Client: The target is the HalOD1 output domain-containing protein from Halomicroarcula marina.

Target sequence: MNERTNDDDDFETVYEPTATNTICEHLVSFVGRISERDVIDLPPLYEAVDTDALEALYATAPDQWPTVVFEYAAFEVTVGQNGDISLQESAASD

Starting binder: PIIRVVPGRSPFYPEPDPEIRAYWLRRRRIVRRALEAGTATPEMLRRFRELFITGRPPPGELQ

This is the structural model for those sequences.
């Protein structure tokens, strides 16, 4: 059980690079699972972040990976330096 | 370093392309109808997923 929530509004996963699994594919799978939405109901990722640039950043050596923060699918997405992906719900529930 | 992607302030924020968005909306409608009818195939879904990640329509598959 690797994908544990710490709070109701925080979700984490770890990106594991492979020849066929990109950071963008992993991210979309994670968001779909957490939000319980099919890709047909998610906004397009390419409108939230330059996906080519994101892939280029994570194609470098892991010790050079930055922290990237962007808004997608009503989450604030943080892609951390070790490939950790965190989703925090960005909308206030007032 | 922290890279924060915000509209108009980051080179990592994509430029809008209305032709690509119109294509994506048409593809989404087609795929949604196929899902509702039970005729969607894994390949159709995979191609749609690639589109909404890359923003690039496959050659020869425009409308």
């Amino acid at each position: 059980m690797n994908e544990r929530t710490n709070d109701d509004d925080d979700f984490e996963t770890v990106y594991e690079p492979t020849a066929t699994n990109t950071i963008c594919e992993h991210l979309v799978s994670f968001v779909g699972r957490i939000s319980e939405r099919d890709v047909i109901d998610l906004p397009p990722l390419y409108e939230a972040v330059d996906t080519d640039a994101l892939e280029a950043l994570y194609a470098t050596a892991p010790d050079q990976w930055p922290t990237v923060v962007f808004e997608y699918a009503a989450f604030e997405v943080t892609v951390g330096q070790n490939g950790d992906i965190s989703l925090q719900e960005s909308a206030a529930s007032d | 370093p922290i890279i924060r992607v915000v509209p108009g302030r980051s080179p990592f924020y994509p430029e809008p392309d209305p032709e690509i968005r119109a294509y994506w909306l048409r593809r989404r409608r087609i795929v949604r109808r196929a899902l509702e009818a039970g005729t969607a195939t894994p390949e159709m879904l995979r191609r749609f997923r690639e589109l909404f990640i890359t923003g690039r329509p496959p050659p020869g598959e425009l409308q």

Consultant: Nothing here is measured; the structures and every effect on binding are a model's predictions.

Client: The first mutant is Y13→S, in a binder loop where the tyrosine only grazes the target's E47 and A48. How does it compare with the starting design, our reference?

Consultant: It ranks about the same, so the reference stays. The serine brushes target D50, and a few contacts shift elsewhere. The ring apparently contributes little.

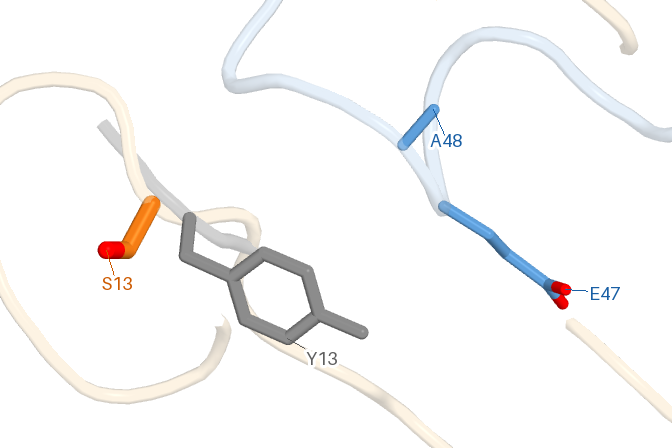
Y13→S near target E47 and A48, with the old side chain gray, the new one orange and target residues blue. Only one of the repeated predictions is pictured each time, with dashes for its possible hydrogen bonds; the text counts only contacts that most of the models share.

Client: What about I3→L + F12→R + P14→A + R21→L? The binder's I3, in its strand, lies against target P66 and V68. Its loop residues F12 and P14 cover target A53 and L57, and Y46 through V49, respectively. Its R21, in the first helix, forms a salt bridge with target E47.

Consultant: This mutant ranks far lower and cannot be placed reliably on the target. Putting arginine on a nonpolar patch is a plausible cause, but any of the edits could contribute.

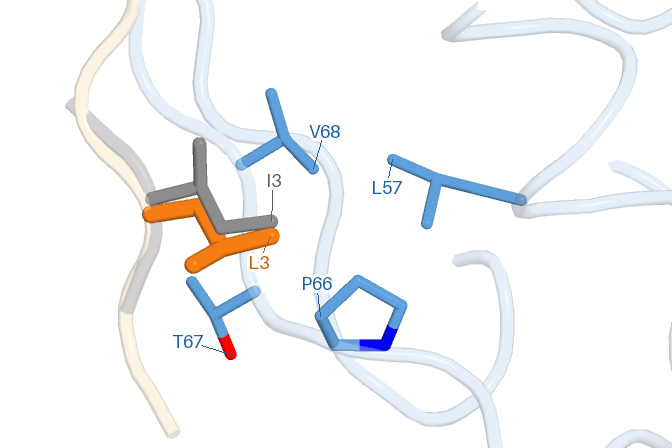
I3→L with target L57, P66, T67 and V68.

Client: And R4→E? This strand arginine rests on target V69 and pairs with target E76.

Consultant: The ranking hardly moves, and the edit is not kept. The salt bridge disappears and the glutamate only skims V69, suggesting that this charge pair is dispensable.

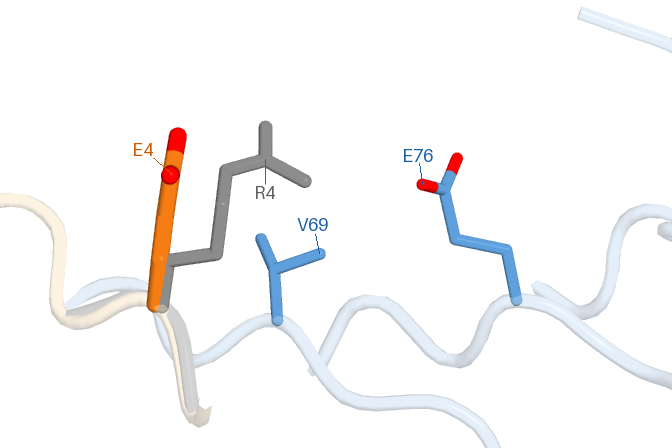
R4→E beside target V69 and E76.

Client: Take A37→E + F52→S. In the first helix, A37 has no lasting target contact. In the second, F52 lies against target V28, V39, L42, P43 and P44, while its backbone hydrogen-bonds to those of target L45 and Y46.

Consultant: This is a better predicted binder and becomes the reference. Serine keeps the backbone bonds but gives up the ring's packing, and E37 makes no steady contact either. Binder F12 gains target L54, and binder R49 gains target V39. Perhaps a smaller residue lets the binder settle differently, though neither edit is isolated.

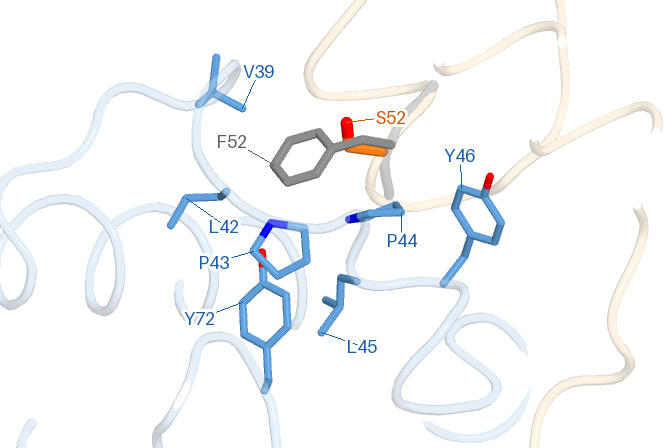
F52→S among target V39, L42, P43, P44, L45 and Y46.

Client: How does P1→K + R21→D + F48→L + L51→W fare? The binder's P1 bonds to the backbone of target T67, and its R21 pairs with target E47. In the second helix, F48 touches target V39 and I40, and L51 grazes target Y46.

Consultant: It ranks lower. D21 hydrogen-bonds to target Y46 but puts a negative charge beside E47, and L48 loses V39. The other edits leave their contacts unchanged. Repulsion and thinner packing may both cost something.

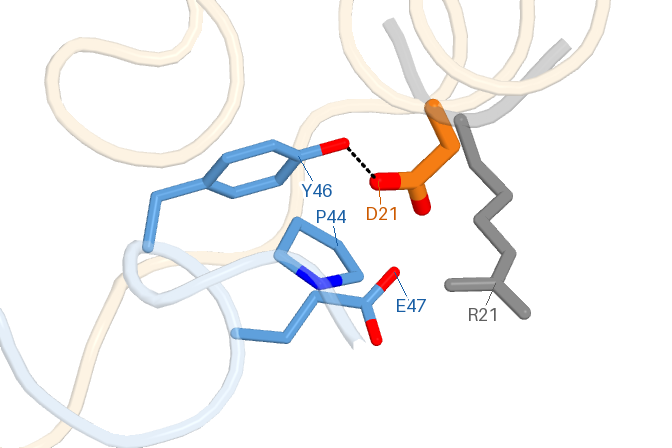
R21→D near target P44, Y46 and E47.

Client: What does W24→Y do? The tryptophan, in the first helix, sits on target P44.

Consultant: The mutant ranks higher and is the new reference. Tyrosine keeps P44 and also reaches target Y46, while binder R32 regains a hydrogen bond to the backbone of target I40. The smaller ring probably fits this proline and tyrosine surface more comfortably.

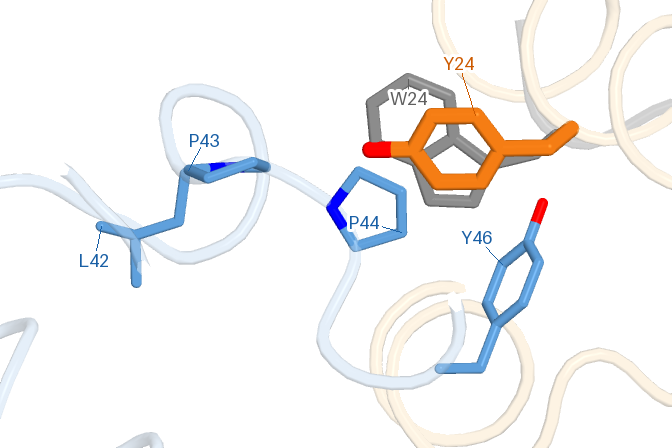
W24→Y with target L42, P43, P44 and Y46.

Client: And P11→A, at a loop proline that just brushes target D50?

Consultant: It is about level with the reference, which stays. Alanine makes no lasting contact, so the proline's light touch seems unimportant.

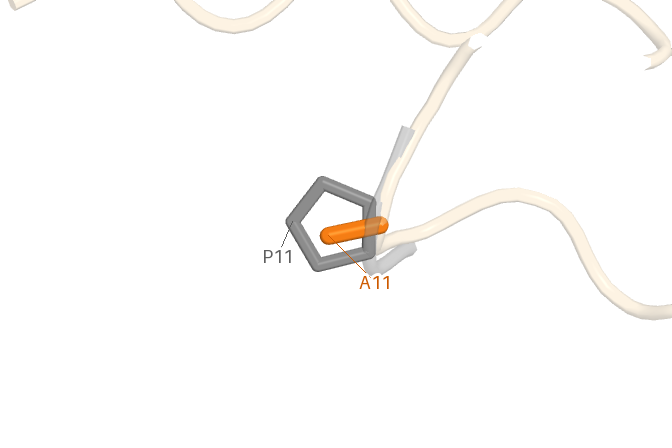
P11→A, with no target residue near enough to show.

Client: Consider P1→W + Y13→R + Y24→A + I53→H. P1 meets target P66 and T67, Y13 grazes target D50, and Y24 covers target P44 and Y46. I53, in the second helix, nestles against the target helix at C24, E25 and V28.

Consultant: It is a far poorer predicted binder, with no dependable bound arrangement to inspect. Losing the ring at 24 and putting polar histidine at 53 are both reasonable suspects.

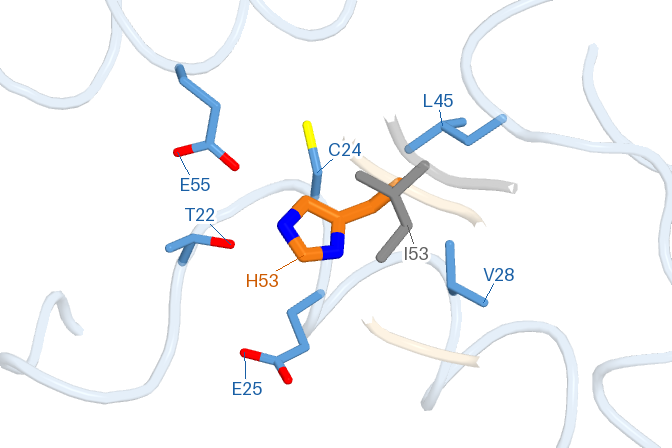
I53→H near target C24, E25, V28 and L45.

Client: What of P1→Y + Y24→N + F48→L + R56→M? P1 touches target P66, Y24 target P44 and Y46, and F48 target V39 and I40. The loop residue R56 forms a salt bridge with target D52.

Consultant: This ranks far lower. N24 loses P44 and M56 loses the salt bridge, while Y1 and L48 keep their partners. Binder R28 gains hydrogen bonds to the target backbone, which apparently cannot offset the losses.

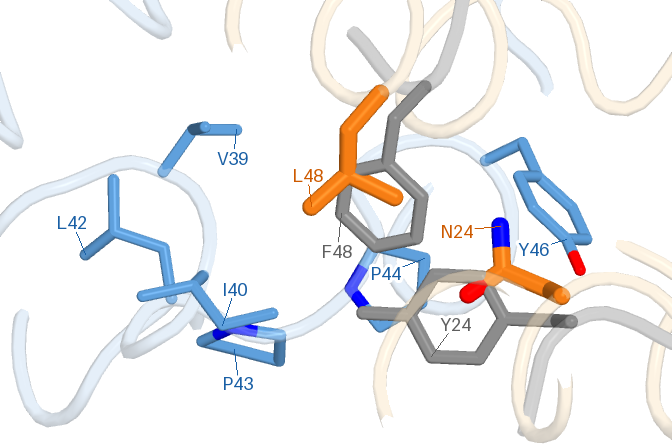
Y24→N + F48→L with target V39, I40, P44 and Y46.

Client: Next is F12→Y + I20→T + I53→L + T54→V. F12 sits among target A53, L54, L57 and V68, and I20, in the first helix, on target Y46. I53 meets target C24, E25 and V28, while T54 skims target Y46 and T51.

Consultant: The mutant is a poorer predicted binder. Y12 loses L54 and V68, while the other edited positions keep their partners. Among changes elsewhere, binder Y24 slips off target Y46. The added hydroxyl at 12 may suit that nonpolar patch badly.

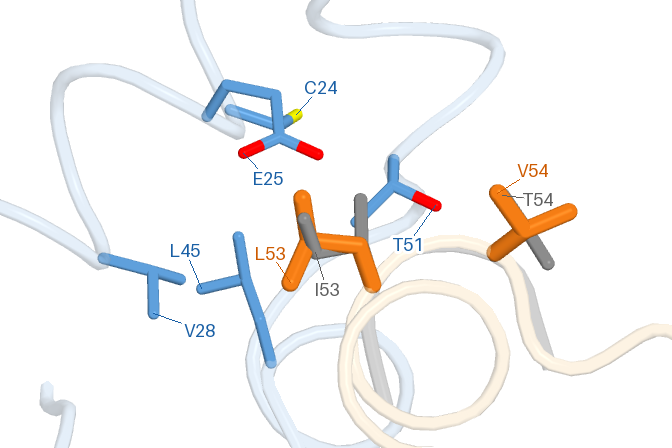
I53→L + T54→V beside target C24, E25, V28, L45 and T51.

Client: And I2→R + F12→L + R32→L + R56→Y? I2, in the strand, grazes target T67 and V69, and F12 fills its nonpolar patch. R32, in the first helix, rests on target I40, bonds to its backbone and pairs with target D41. R56 pairs with target D52.

Consultant: It ranks lower. R2 now leans on T67, but L12 loses target L54, L32 keeps only the I40 packing, and Y56 trades its salt bridge for a hydrogen bond and packing. Reduced coverage and lost charge pairing could each matter.

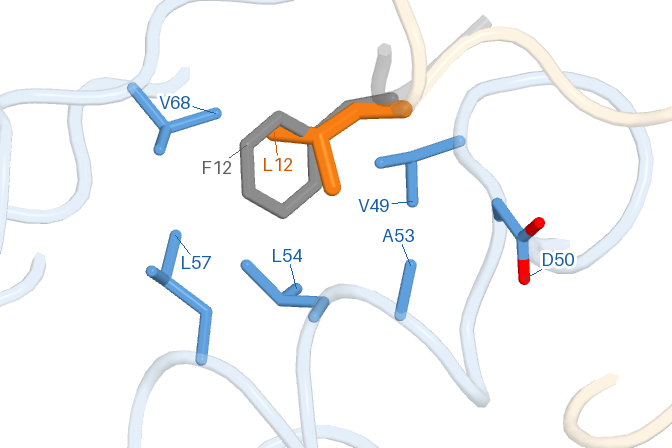
F12→L among target D50, A53, L54, L57 and V68.

Client: What happens with P1→S alone? The proline touches target P66 and bonds through its backbone to target T67.

Consultant: Predicted binding is essentially unchanged, and the reference stands. Serine keeps the backbone bond and drops P66, while binder I2 settles on target V69. The proline ring looks optional.

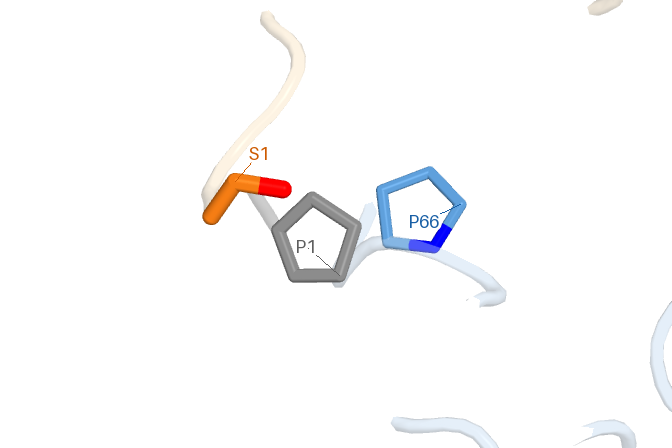
P1→S beside target P66.

Client: How about G55→V? This glycine, just past the second helix, lightly touches target Y46.

Consultant: That mutant ranks far lower. Valine lies against Y46, so the contacts alone don't explain the drop. Glycine can adopt backbone angles that strain other residues, and the turn out of the helix may need that freedom.

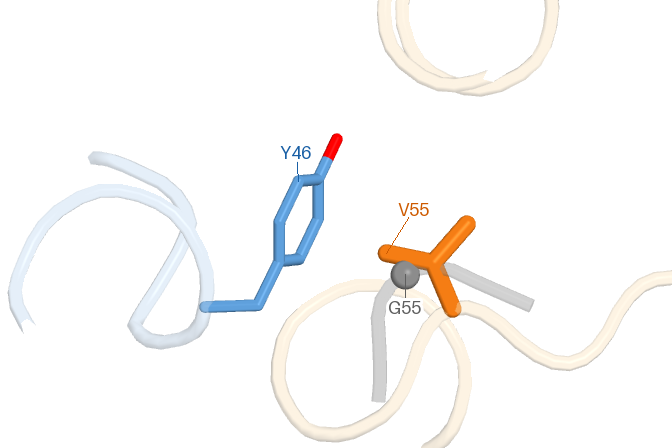
G55→V beside target Y46.

Client: And V6→R + V31→A? V6 is in a loop with no steady partner, and V31, in the first helix, touches target I40.

Consultant: It roughly ties with the reference, and neither edit carries forward. R6 finds no partner, and A31 only brushes I40. Other binder residues around I40 probably cover it well enough.

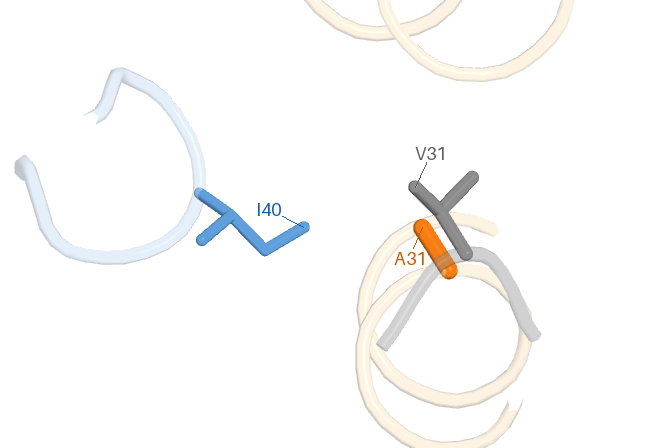
V31→A beside target I40.

Client: Take F12→Y + R32→M + R49→K + I53→V. F12 occupies its patch, R32 holds target I40 and D41, and I53 meets target C24, E25 and V28. R49, in the second helix, hydrogen-bonds to target S29 and the E25 backbone, and touches target V39.

Consultant: The result is a poorer predicted binder. Y12 again loses target L54 and V68, M32 loses the polar bonds, and V53 no longer reaches C24 or V28. K49 exchanges the E25 bond for contact with V28. Thinner packing at 12 and 53 is a likely contributor.

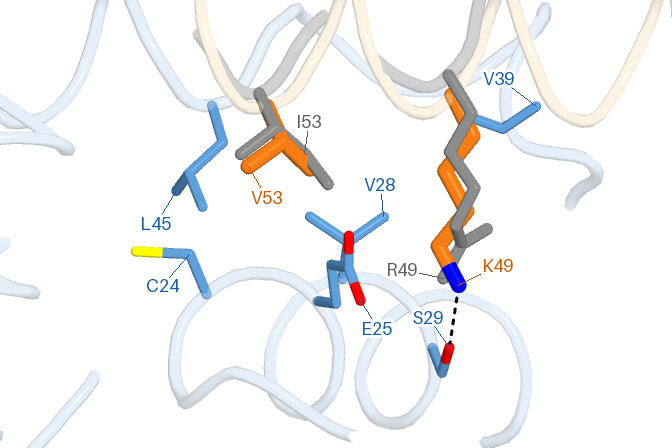
I53→V + R49→K with target C24, E25, V28, S29 and V39.

Client: What about V5→G + P14→N + R21→Y + R32→I? V5, just after the strand, touches target F70, and P14 lies on target E47, A48 and V49. R21 and R32 pair with target E47 and D41.

Consultant: It ranks lower. G5 loses F70, N14 shifts to target D50 and the Y46 backbone, and both salt bridges give way to simple packing. With nonpolar and charged contacts going together, the cause cannot be singled out.

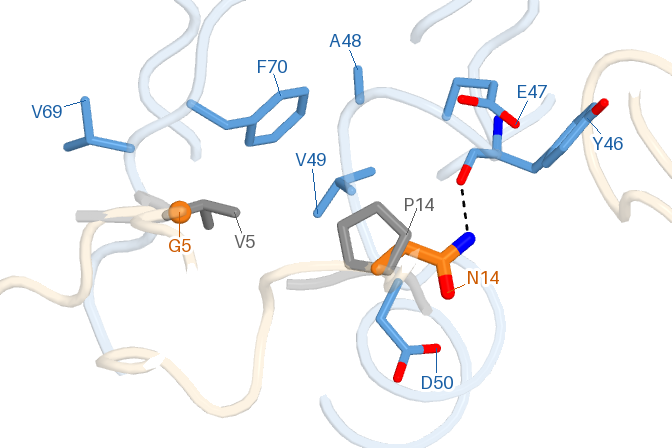
P14→N + V5→G near target Y46 through D50, V69 and F70.

Client: And R32→F + L35→Q + S52→L + G55→L? R32 and its helix neighbour L35 rest on target I40, with R32 also pairing with target D41. S52 bonds to the backbone of target L45 and Y46, and G55 grazes that Y46.

Consultant: This is a far poorer predicted binder. F32 loses the polar bonds, and Q35 leaves I40 for target D38. L52 adds packing against target V39, L42 and P44, as L55 does against Y46. Since G55→V alone costs so much, losing the glycine is the leading suspect.

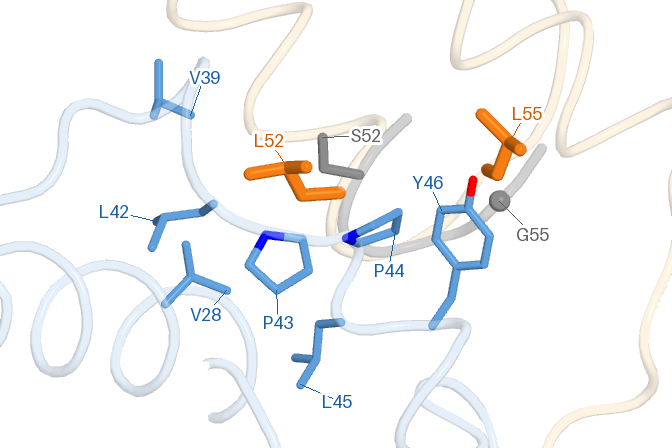
S52→L + G55→L with target V39, L42, P44, L45 and Y46.

Client: How does P1→S + Y13→S + I20→V + R49→L do? P1 touches target P66, Y13 grazes target D50, and I20 sits on target Y46. R49 bonds to target E25 and S29 and touches target V39.

Consultant: It ranks higher and becomes the reference. L49 gives up those contacts to lie against target V28, and binder I53 adds packing with target T51. V20 keeps Y46, S13 still grazes D50, and S1 drops P66. Both serine edits are neutral alone, which points tentatively to V20 or to the nonpolar match between L49 and V28.

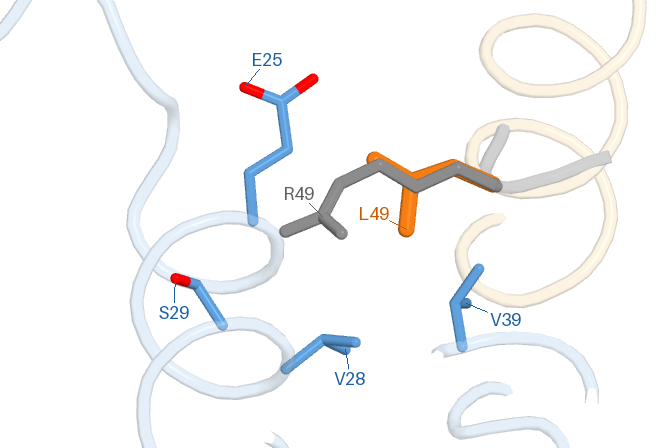
R49→L near target E25, V28, S29 and V39.

Client: What of S1→P + F12→L + V20→I + E36→R? S1 bonds to target T67, F12 covers target A53, L54, L57 and V68, and V20 touches target Y46. E36, in the first helix, has no lasting partner.

Consultant: The mutant ranks lower. L12 loses L54 and L57, while P1 regains target P66, I20 keeps Y46, and R36 stays unpartnered. Leucine probably underfills the patch, although the other edits may share the cost.

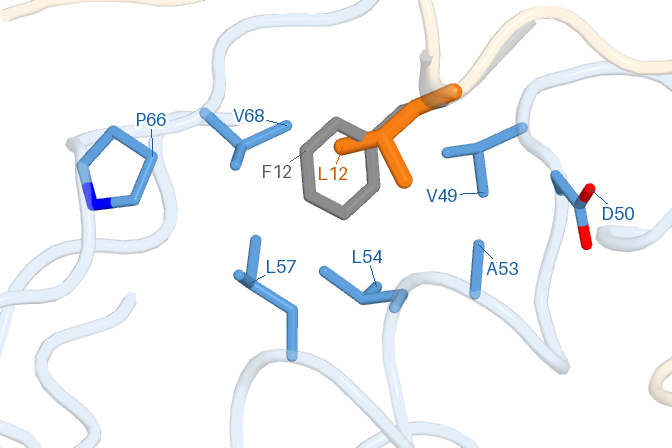
F12→L with target D50, A53, L54, L57 and V68.

Client: Which design is best overall?

Consultant: The one carrying P1→S + Y13→S + I20→V + W24→Y + A37→E + R49→L + F52→S. It ranks far higher than the start, and its interface is predicted with confidence.

Its sequence: SIIRVVPGRSPFSPEPDPEVRAYYLRRRRIVRRALEEGTATPEMLRRFLELSITGRPPPGELQ

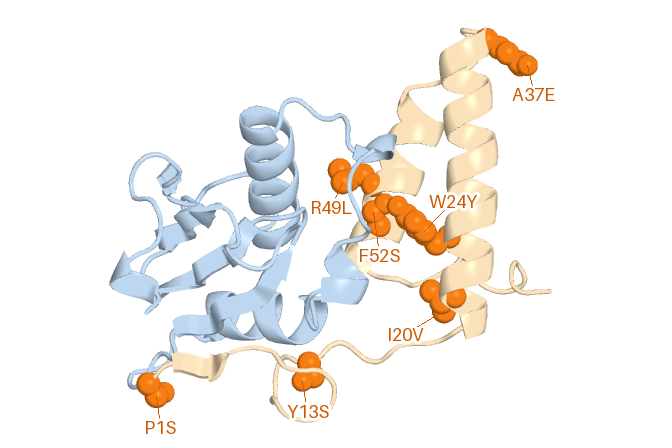
The whole final complex, with the target pale blue, the binder pale orange and side chains that differ from the start as orange spheres.

Client: So what does this target want from a binder?

Consultant: The predictions favor nonpolar packing built around backbone hydrogen bonds. Those bonds join binder positions 1, 3 and 5 to the target strand at T67 and V69, position 12 to target D50, and position 52 to target L45 and Y46.

The clearest side-chain preferences, each from a single edit, are tyrosine over tryptophan at 24, against target P44 and Y46, and glycine at 55. Combined edits suggest phenylalanine at 12 for the patch around target L54 and L57, proline at 14, and isoleucine at 53 with leucine at 49 against target V28. Small serine suffices at 52. The best design also covers target I40 with binder L35 and F48, and target Y46 with binder V20. It keeps arginines at 21, 32 and 56 opposite target E47, D41 and D52, though their separate worth is unknown. Binder positions 1, 4, 6, 11, 13 and 31 each tolerate a substitution.

Above all, the predictions argue against replacing binder G55 with a bulkier residue, even one that adds contact. Less directly, they disfavor stripping the ring from 24, substituting F12 or I53, and placing an acidic side chain beside target E47.